Biochemist: Which surface does this 67-residue minibinder cover on its target, a Vibrio type III secretion protein?

Target: MDKVQWEKVLGDAVEQPVSFDEFSLAAVMFDKPKMMVNFEYRTNELVVYALVGELIEEKQMRLLLEGNCLWNSTNGATLSLFDENRVLLTLAVNHQDQLRFSDLLSGFVDAADYWQQKLLEREPTTTCAQDMSGFSLSHNSLFV

Starting binder: SIKSIPSGFNYFRLVDLAAEHDDYDEAEEAARAYLRQFYPDTPEGRQMIQDATDLVMDEWRLEMLAR

Predicted complex (target, then binder):
């Protein structure tokens, strides 16, 4: 697919005109959830990617690996690190899936929103608030 | 709502420009300066600059914590 064909697919999905630049890049800003979603077109695919947060703690690296497991929590997208601590979510959409692009983009945004919130979690769940052992001494497998 | 971003804009360059500063006000001004090249000085353009600046400053706070 060429530039004009990808601009139509993307513009229809976001319901406003989108233009790719000379580097095959475009971006849209979402208000809810609050995020910048970036696009790079290629001959056979459109790469969708967003910065979803930063690694503040070492244990978050394990969380990212678990999140990529079978892609269930990412709706098919992949979590990765960019420039050490920046967490990137990336999805490559094949041109053969262009009729599903609006649904794939919606799923991508849902996954990006989920991971933005997941990476910001600082307090235990309601159950963990009543279970003081995990809060005070260690984060162990006892709480699965 | 969804807002299309002008051609030539690069969000990761914007993030990098803000991250060159460890002072909030300096980082914010660096972000606004980059964004001014993409938006006219109209109420709509100023609002787009504000919205994108708010977004990158949220990321900037996280990056300062990660350091």
């Amino acid at each position: 697919m060429d530039k004009v064909q990808w601009e139509k697919v993307l513009g229809d999905a976001v319901e406003q005109p989108v233009s790719f630049d000379e580097f095959s890049l475009a971006a849209v800003m979402f208000d809810k959830p609050k995020m910048m979603v970036n696009f790079e077109y290629r001959t056979n695919e459109l790469v969708v990617y967003a910065l979803v947060g930063e690694l503040i703690e070492e244990k978050q690296m394990r969380l990212l690996l678990e999140g990529n497991c079978l892609w269930n929590s990412t709706n098919g997208a992949t979590l990765s690190l960019f420039d050490e601590n920046r967490v990137l979510l990336t999805l490559a959409v094949n041109h053969q899936d262009q009729l599903r692009f609006s649904d794939l983009l919606s799923g991508f945004v849902d996954a990006a929103d989920y991971w933005q919130q997941k990476l910001l979690e600082r307090e235990p769940t309601t159950t963990c608030a009543q279970d003081m052992s995990g809060f005070s001494l260690s984060h162990n497998s006892l709480f699965v | 709502s969804i807002k299309s971003i002008p051609s030539g804009f690069n969000y990761f360059r914007l993030v990098d420009l803000a991250a060159e500063h460890d002072d909030y006000d300096e980082a914010e001004e660096a972000a606004r300066a980059y964004l001014r090249q993409f938006y006219p000085d109209t109420p709509e353009g100023r609002q787009m600059i504000q919205d994108a600046t708010d977004l990158v400053m949220d990321e900037w706070r996280l990056e300062m914590l990660a350091r």

Structural biologist: Mostly hydrophobic strands with charged borders. The binder's N-terminal loop pairs with the target's Ala27–Met29 strand, while helices 1 and 3 cover target Met36 and Leu51. All structures and binding effects here are computed, not measured.

Biochemist: What does Ile5→Phe/Tyr11→Val/Phe12→Lys/Leu55→Gln do to the binder?

Structural biologist: Predicted binding is greatly reduced, with no reliable pose. All four originally make hydrophobic contacts; lysine probably suits Phe12's site, among target Tyr49, Leu51, Phe82 and Leu88, poorly.

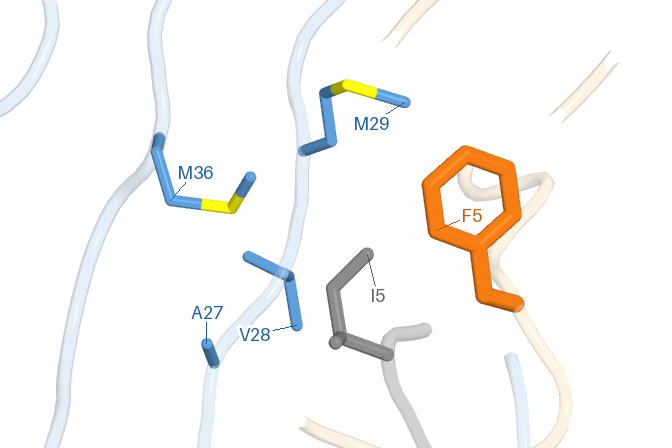
Ile5→Phe overlaid on the earlier pose, old side chain gray, new orange, and target Ala27, Val28, Met29 and Met36 blue. Each close-up shows one of several predicted models, with close polar atoms joined by dashes; some don't hold up in repeat predictions, and the text doesn't count them.

Biochemist: And Ile5→Tyr alone?

Structural biologist: A large predicted loss. Loop residue Ile5 rests against target Ala27, Val28 and Met36. The variant cannot be placed confidently, so the cause is unclear.

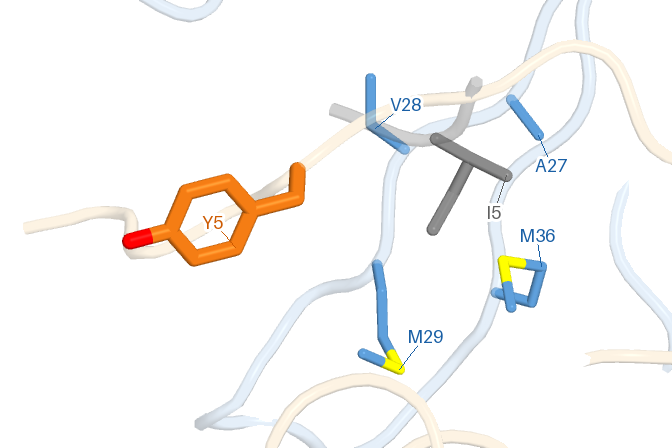
Ile5→Tyr overlaid near target Ala27, Val28 and Met36.

Biochemist: Lys3→Arg/Ser4→Glu/Ser7→Tyr/Leu65→Asp?

Structural biologist: This is predicted to impair binding severely. Lys3 and Ser4 originally hydrogen-bond to target Met29 and Gln16 respectively; no dependable complex emerges afterwards.

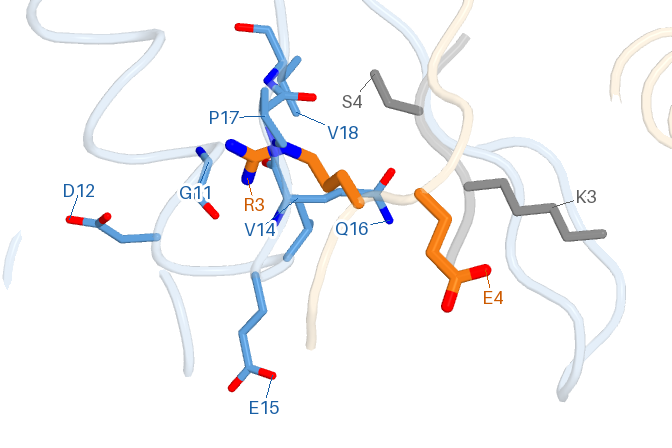
Lys3→Arg/Ser4→Glu overlaid near target Gln16 and Pro17.

Biochemist: What about Ile2→Tyr/Ser7→Tyr/Gly8→Glu/Asp16→Tyr?

Structural biologist: Predicted binding is sharply reduced, and the pose uncertain. Disturbing Ile2's packing against target Val14, Val28 and Phe30, or Asp16's salt bridge to target Arg86, could contribute.

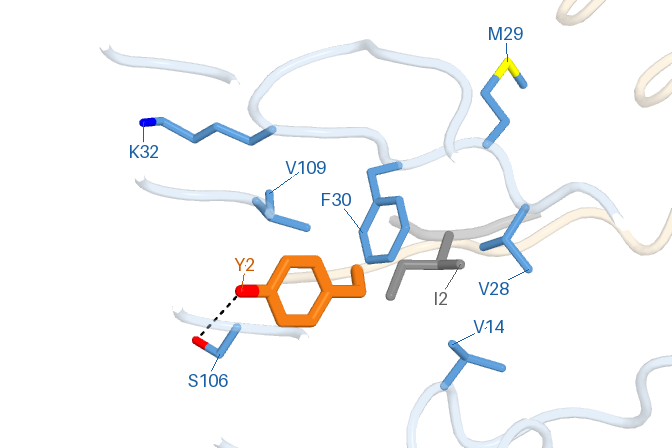
Ile2→Tyr beside target Val14, Val28 and Phe30.

Biochemist: Lys3→Glu by itself?

Structural biologist: A large predicted loss, without a trustworthy pose. Lys3 bonds to target Met29 through its backbone, which doesn't explain why reversing the charge matters.

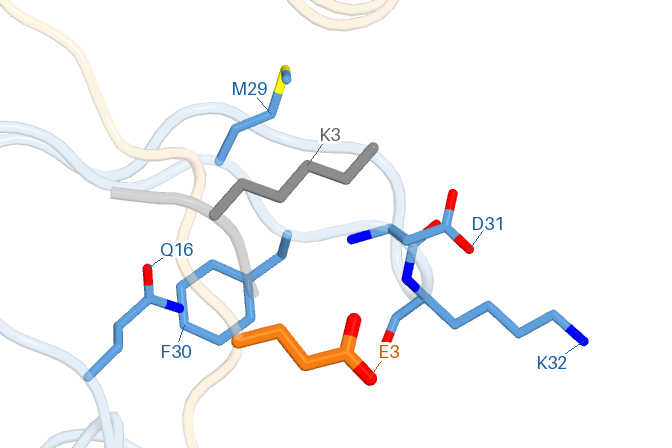
Lys3→Glu overlaid near target Met29 and Asp31.

Biochemist: And Glu59→His?

Structural biologist: Predicted binding is improved, making this the current lead. On helix 3, Glu59 sits beside the target's likewise negative Glu54. Histidine hydrogen-bonds to it instead, keeps contact with target Leu51 and adds Gly53. Relieving repulsion probably helps.

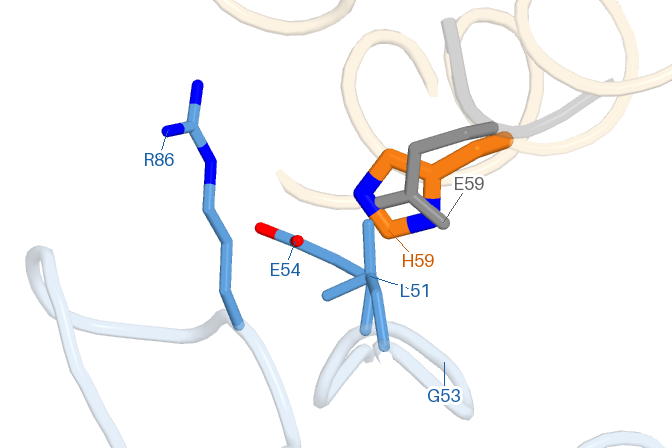
Glu59→His beside target Leu51, Gly53 and Glu54.

Biochemist: On that lead, Ser4→Ala/Ile5→Tyr/Ser7→Pro/His59→Gln?

Structural biologist: A predicted gain, and all four enter the current lead. Ala4 adds packing against target Gln16, Tyr5 trades target Val28 for Met29, Pro7 settles against target Ser19 and Asp21, and Gln59 keeps the hydrogen bond to target Glu54. Tyr5 alone fares badly in the starting binder, so its effect apparently depends on context; no single substitution earns the credit.

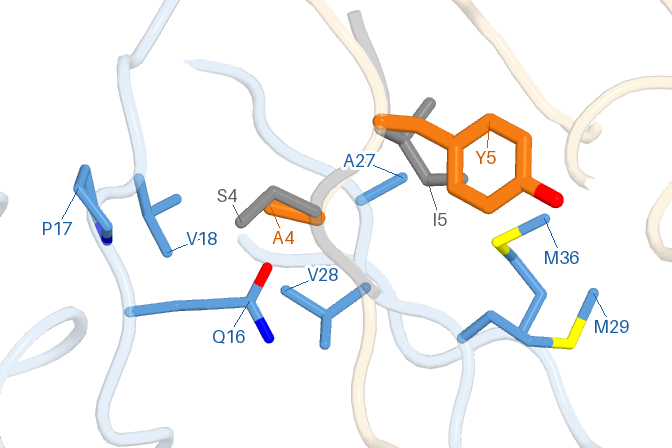
Ser4→Ala/Ile5→Tyr beside target Gln16, Ala27, Met29 and Met36.

Biochemist: How does Tyr11→Gln compare?

Structural biologist: Predicted binding is reduced. This helix 1 tyrosine spans target Met36 and Leu51. Glutamine gains a hydrogen bond to target Asn38 but loses Leu51, suggesting that hydrophobic coverage matters more here.

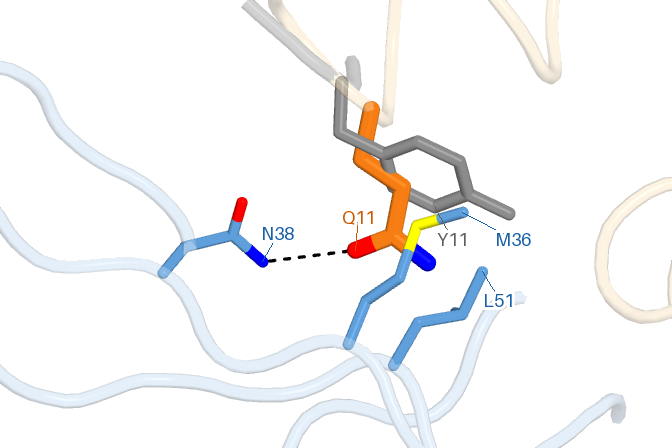
Tyr11→Gln beside target Met36, Asn38 and Leu51.

Biochemist: Lys3→Gln/Phe9→Met/Asp16→Asn/Leu65→Val?

Structural biologist: This round brings a large predicted loss. Positions 3 and 65 keep their contacts, but Met9 loses target Ala27, and Asn16 offers target Arg86 a hydrogen bond in place of a salt bridge.

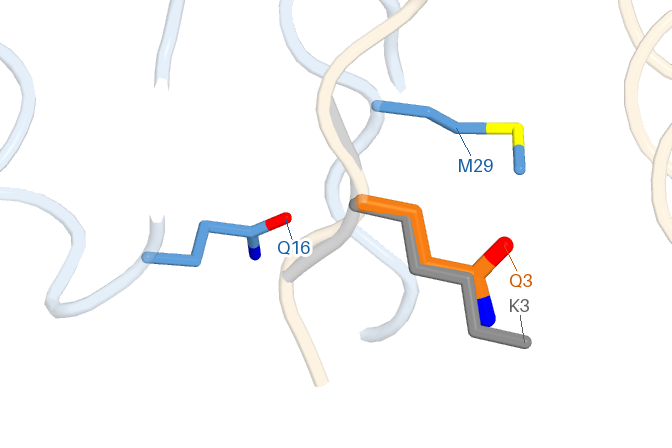
Lys3→Gln beside target Gln16 and Met29.

Biochemist: What happens with Pro7→Ile?

Structural biologist: It is predicted to impair binding greatly. Position 7 leaves target Ser19 and Asp21 to pair with Ala27, while binder Tyr5 and Lys3 shift to target Met29 and Asp31. The loop slips by two residues, so proline, which lacks a backbone NH, may set the register.

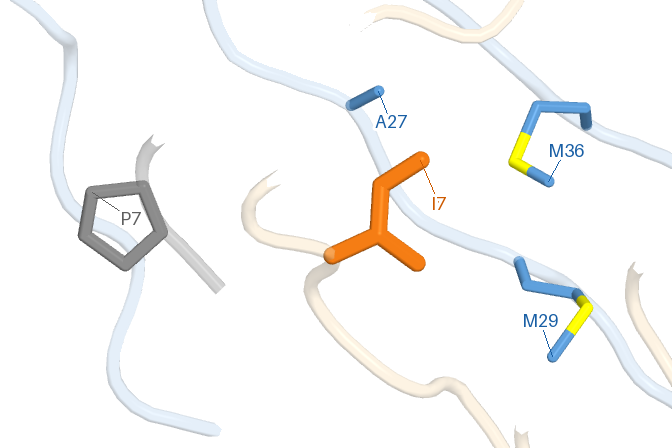
Pro7→Ile near target Ala27 and Met36, with the old binder overlaid.

Biochemist: Lys3→Tyr/Gly8→Asn/Asp54→Glu/Gln59→Trp?

Structural biologist: Predicted binding is reduced. The first three keep their polar bonds. Trp59 touches more surface but gives up the hydrogen bond to target Glu54, and binder Tyr11 and Val15 lose target Leu51, perhaps through crowding.

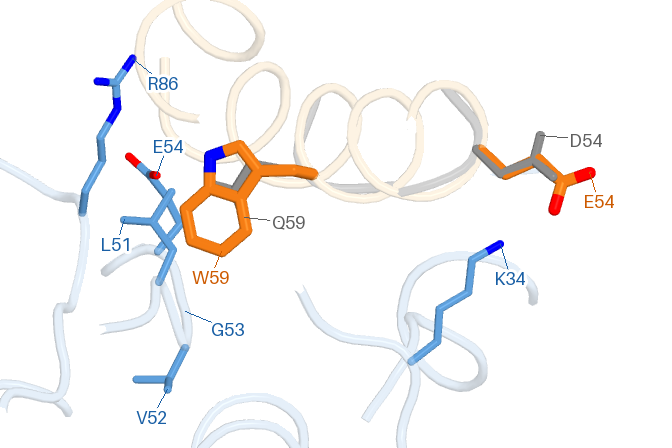
Asp54→Glu/Gln59→Trp near target Lys34, Leu51 and Glu54, with the old binder overlaid.

Biochemist: And Ser1→Gly/Leu14→Ala/Gln37→Arg/Met64→Gln?

Structural biologist: Predicted binding is essentially unchanged, so the current lead stays. Gly1 gains a backbone hydrogen bond to target Asp31; the others make no consistent target contact before or after.

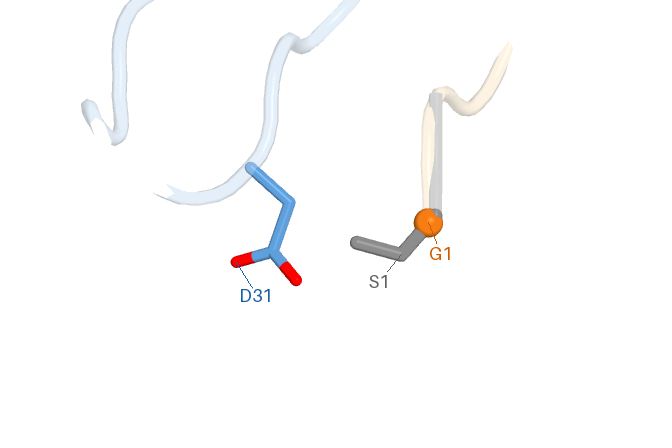
Ser1→Gly beside target Asp31.

Biochemist: Ala4→Glu/Phe9→Val/Asp54→Pro/Ala66→Gln?

Structural biologist: A large predicted loss, leaving the placement uncertain. Proline cannot make Asp54's salt bridge to target Lys34 and may distort helix 3, while valine offers less than Phe9 for covering target Ala27 and Met36.

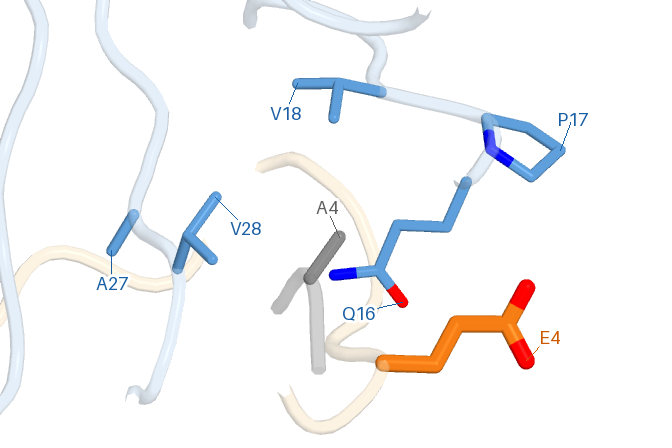
Ala4→Glu beside target Gln16, Pro17 and Val18.

Biochemist: What about Asn10→Trp/Val15→Glu/Leu55→Trp/Glu63→Phe?

Structural biologist: Predicted binding is severely reduced, with no convincing complex. Possible causes include charge at Val15's contact with target Leu51, bulk at Leu55's site beside target Met36, and removal of Glu63's salt bridge to target Arg86.

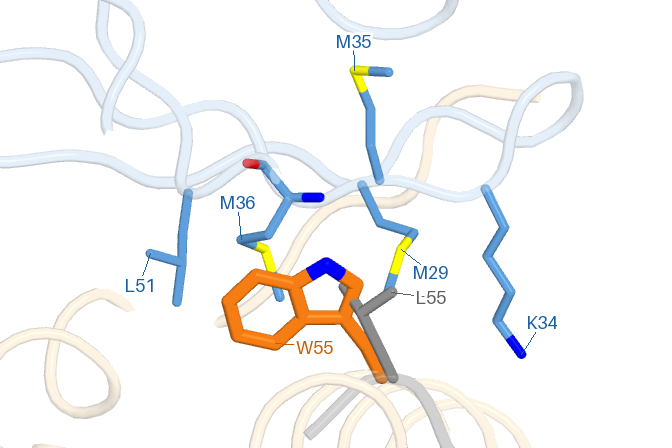
Leu55→Trp overlaid near target Met29, Lys34, Met35 and Met36.

Biochemist: Ile2→Val/Tyr11→Phe/Asp54→Pro/Leu62→Phe?

Structural biologist: Together they give a large predicted loss. Positions 2, 11 and 62 retain their partners, but Pro54 loses target Lys34. A disturbed helix is plausible, though this round doesn't isolate proline.

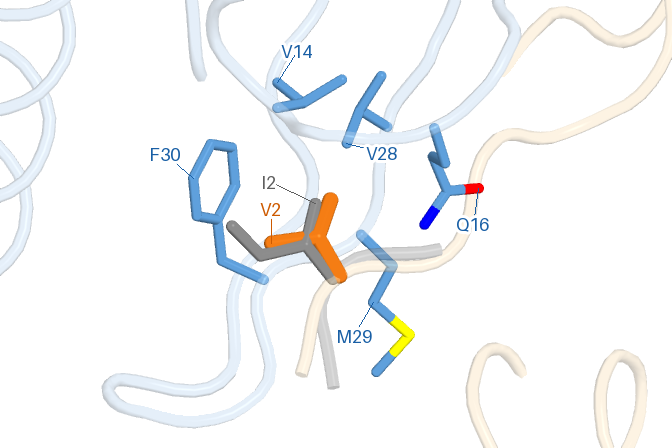
Ile2→Val beside target Val14, Val28 and Phe30.

Biochemist: And Leu62→Pro alone?

Structural biologist: Predicted binding is greatly reduced. Leucine's contacts with target Glu54 and Leu120 vanish, and binder Gln59 loses target Leu51 and Glu54. Proline probably disrupts this stretch of helix 3.

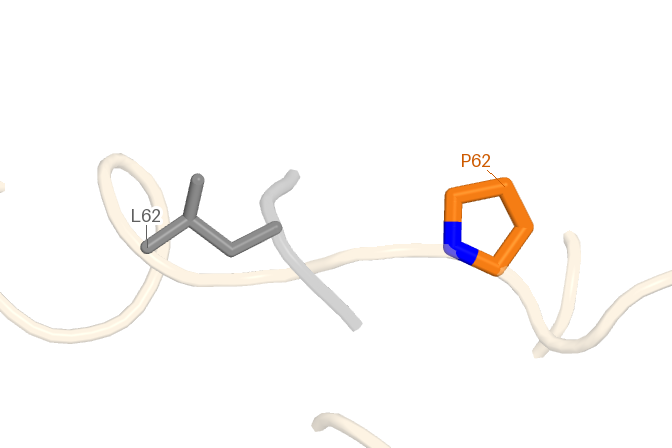
Leu62→Pro, with the old binder overlaid on the new pose.

Biochemist: Ile2→Val/Ala4→Arg/Leu62→Ser/Leu65→Pro?

Structural biologist: These are predicted to impair binding heavily, and the pose is unresolved. Leu62 and Leu65 normally meet target Leu120 and Ile56; serine and proline may weaken both that packing and the helix.

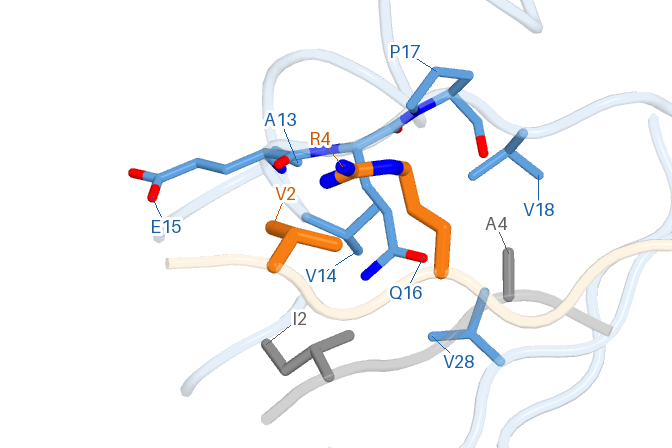
Ile2→Val/Ala4→Arg overlaid near target Val14 and Gln16.

Biochemist: Lys3→Arg/Ala52→Val/Leu55→Ser/Glu63→Lys?

Structural biologist: The predicted loss is large, and the new contacts cannot be trusted. Serine probably underfills Leu55's site among the target's methionines, and Lys63 could repel target Arg86.

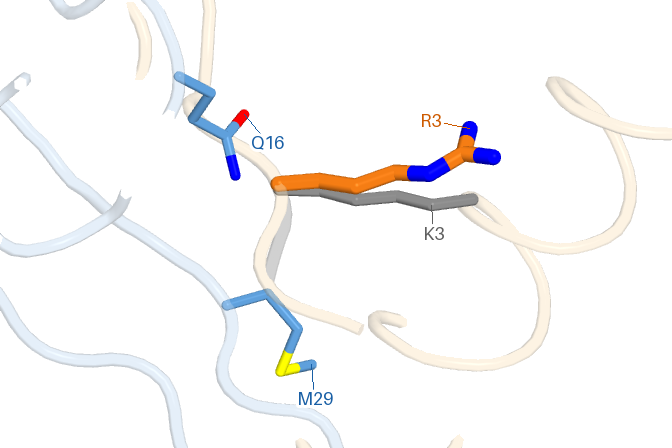
Lys3→Arg beside target Gln16 and Met29.

Biochemist: Phe9→Val/Val15→Trp/Ala19→Glu/Leu55→Val?

Structural biologist: Predicted binding is sharply reduced. Val9 only grazes target Ala27, and Val55 keeps just target Met36. Trp15 loses target Leu51 despite its size, and Glu19 finds no lasting partner. Thinner hydrophobic packing seems the likely cause.

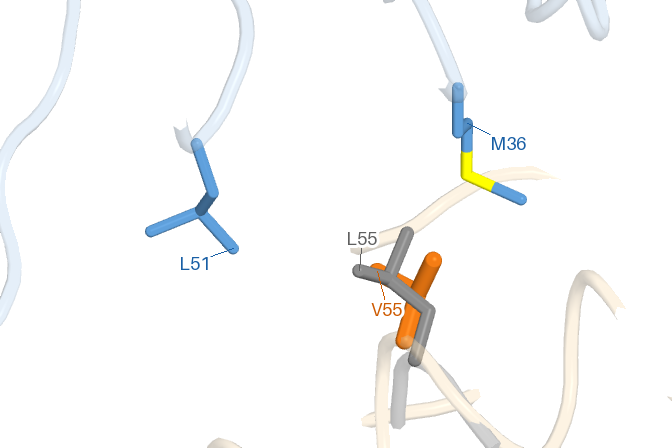
Leu55→Val near target Met36 and Leu51, with the old binder overlaid.

Biochemist: Which design is best overall?

Structural biologist: The one carrying Ser4→Ala/Ile5→Tyr/Ser7→Pro/Glu59→Gln, a large predicted gain over the start with a confidently modelled interface: SIKAYPPGFNYFRLVDLAAEHDDYDEAEEAARAYLRQFYPDTPEGRQMIQDATDLVMDQWRLEMLAR

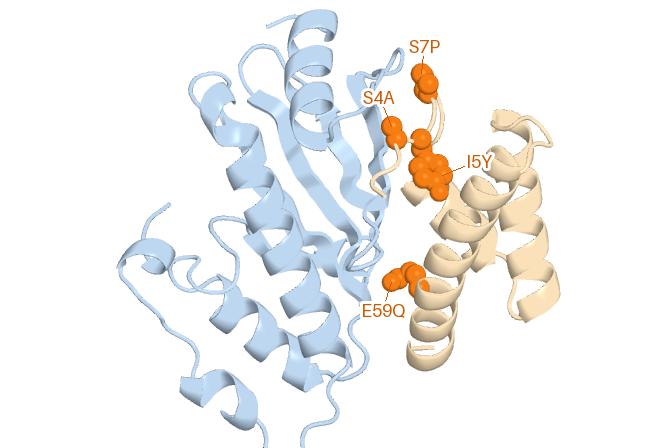
The final complex, target pale blue and binder pale orange, with side chains that differ from the start as orange spheres.

Biochemist: So what does this target want from a binder?

Structural biologist: The predictions favor a loop whose backbone pairs with target Ala27 and Met29, with Ile2 against target Val14 and Phe30, and Pro7 apparently holding the register. Tyr5 is favored only in combination, here with Ala4, Pro7 and Gln59.

They favor aromatic side chains at binder positions 9, 11 and 12 and aliphatic ones at 15, 55 and 62, covering target Met36, Leu51 and the surface out to Leu120. At the borders, binder Asp51 and Asp54 pair with target Lys34, and Asp16 and Glu63 with target Arg86, while position 59 suits a neutral hydrogen-bonding partner for target Glu54.

They argue against glutamate at binder positions 3 and 59, glutamine at 11, isoleucine at 7 and proline in helix 3. Shrinking, enlarging or charging the central hydrophobic residues also looks unfavorable, though that evidence comes mostly from combined substitutions.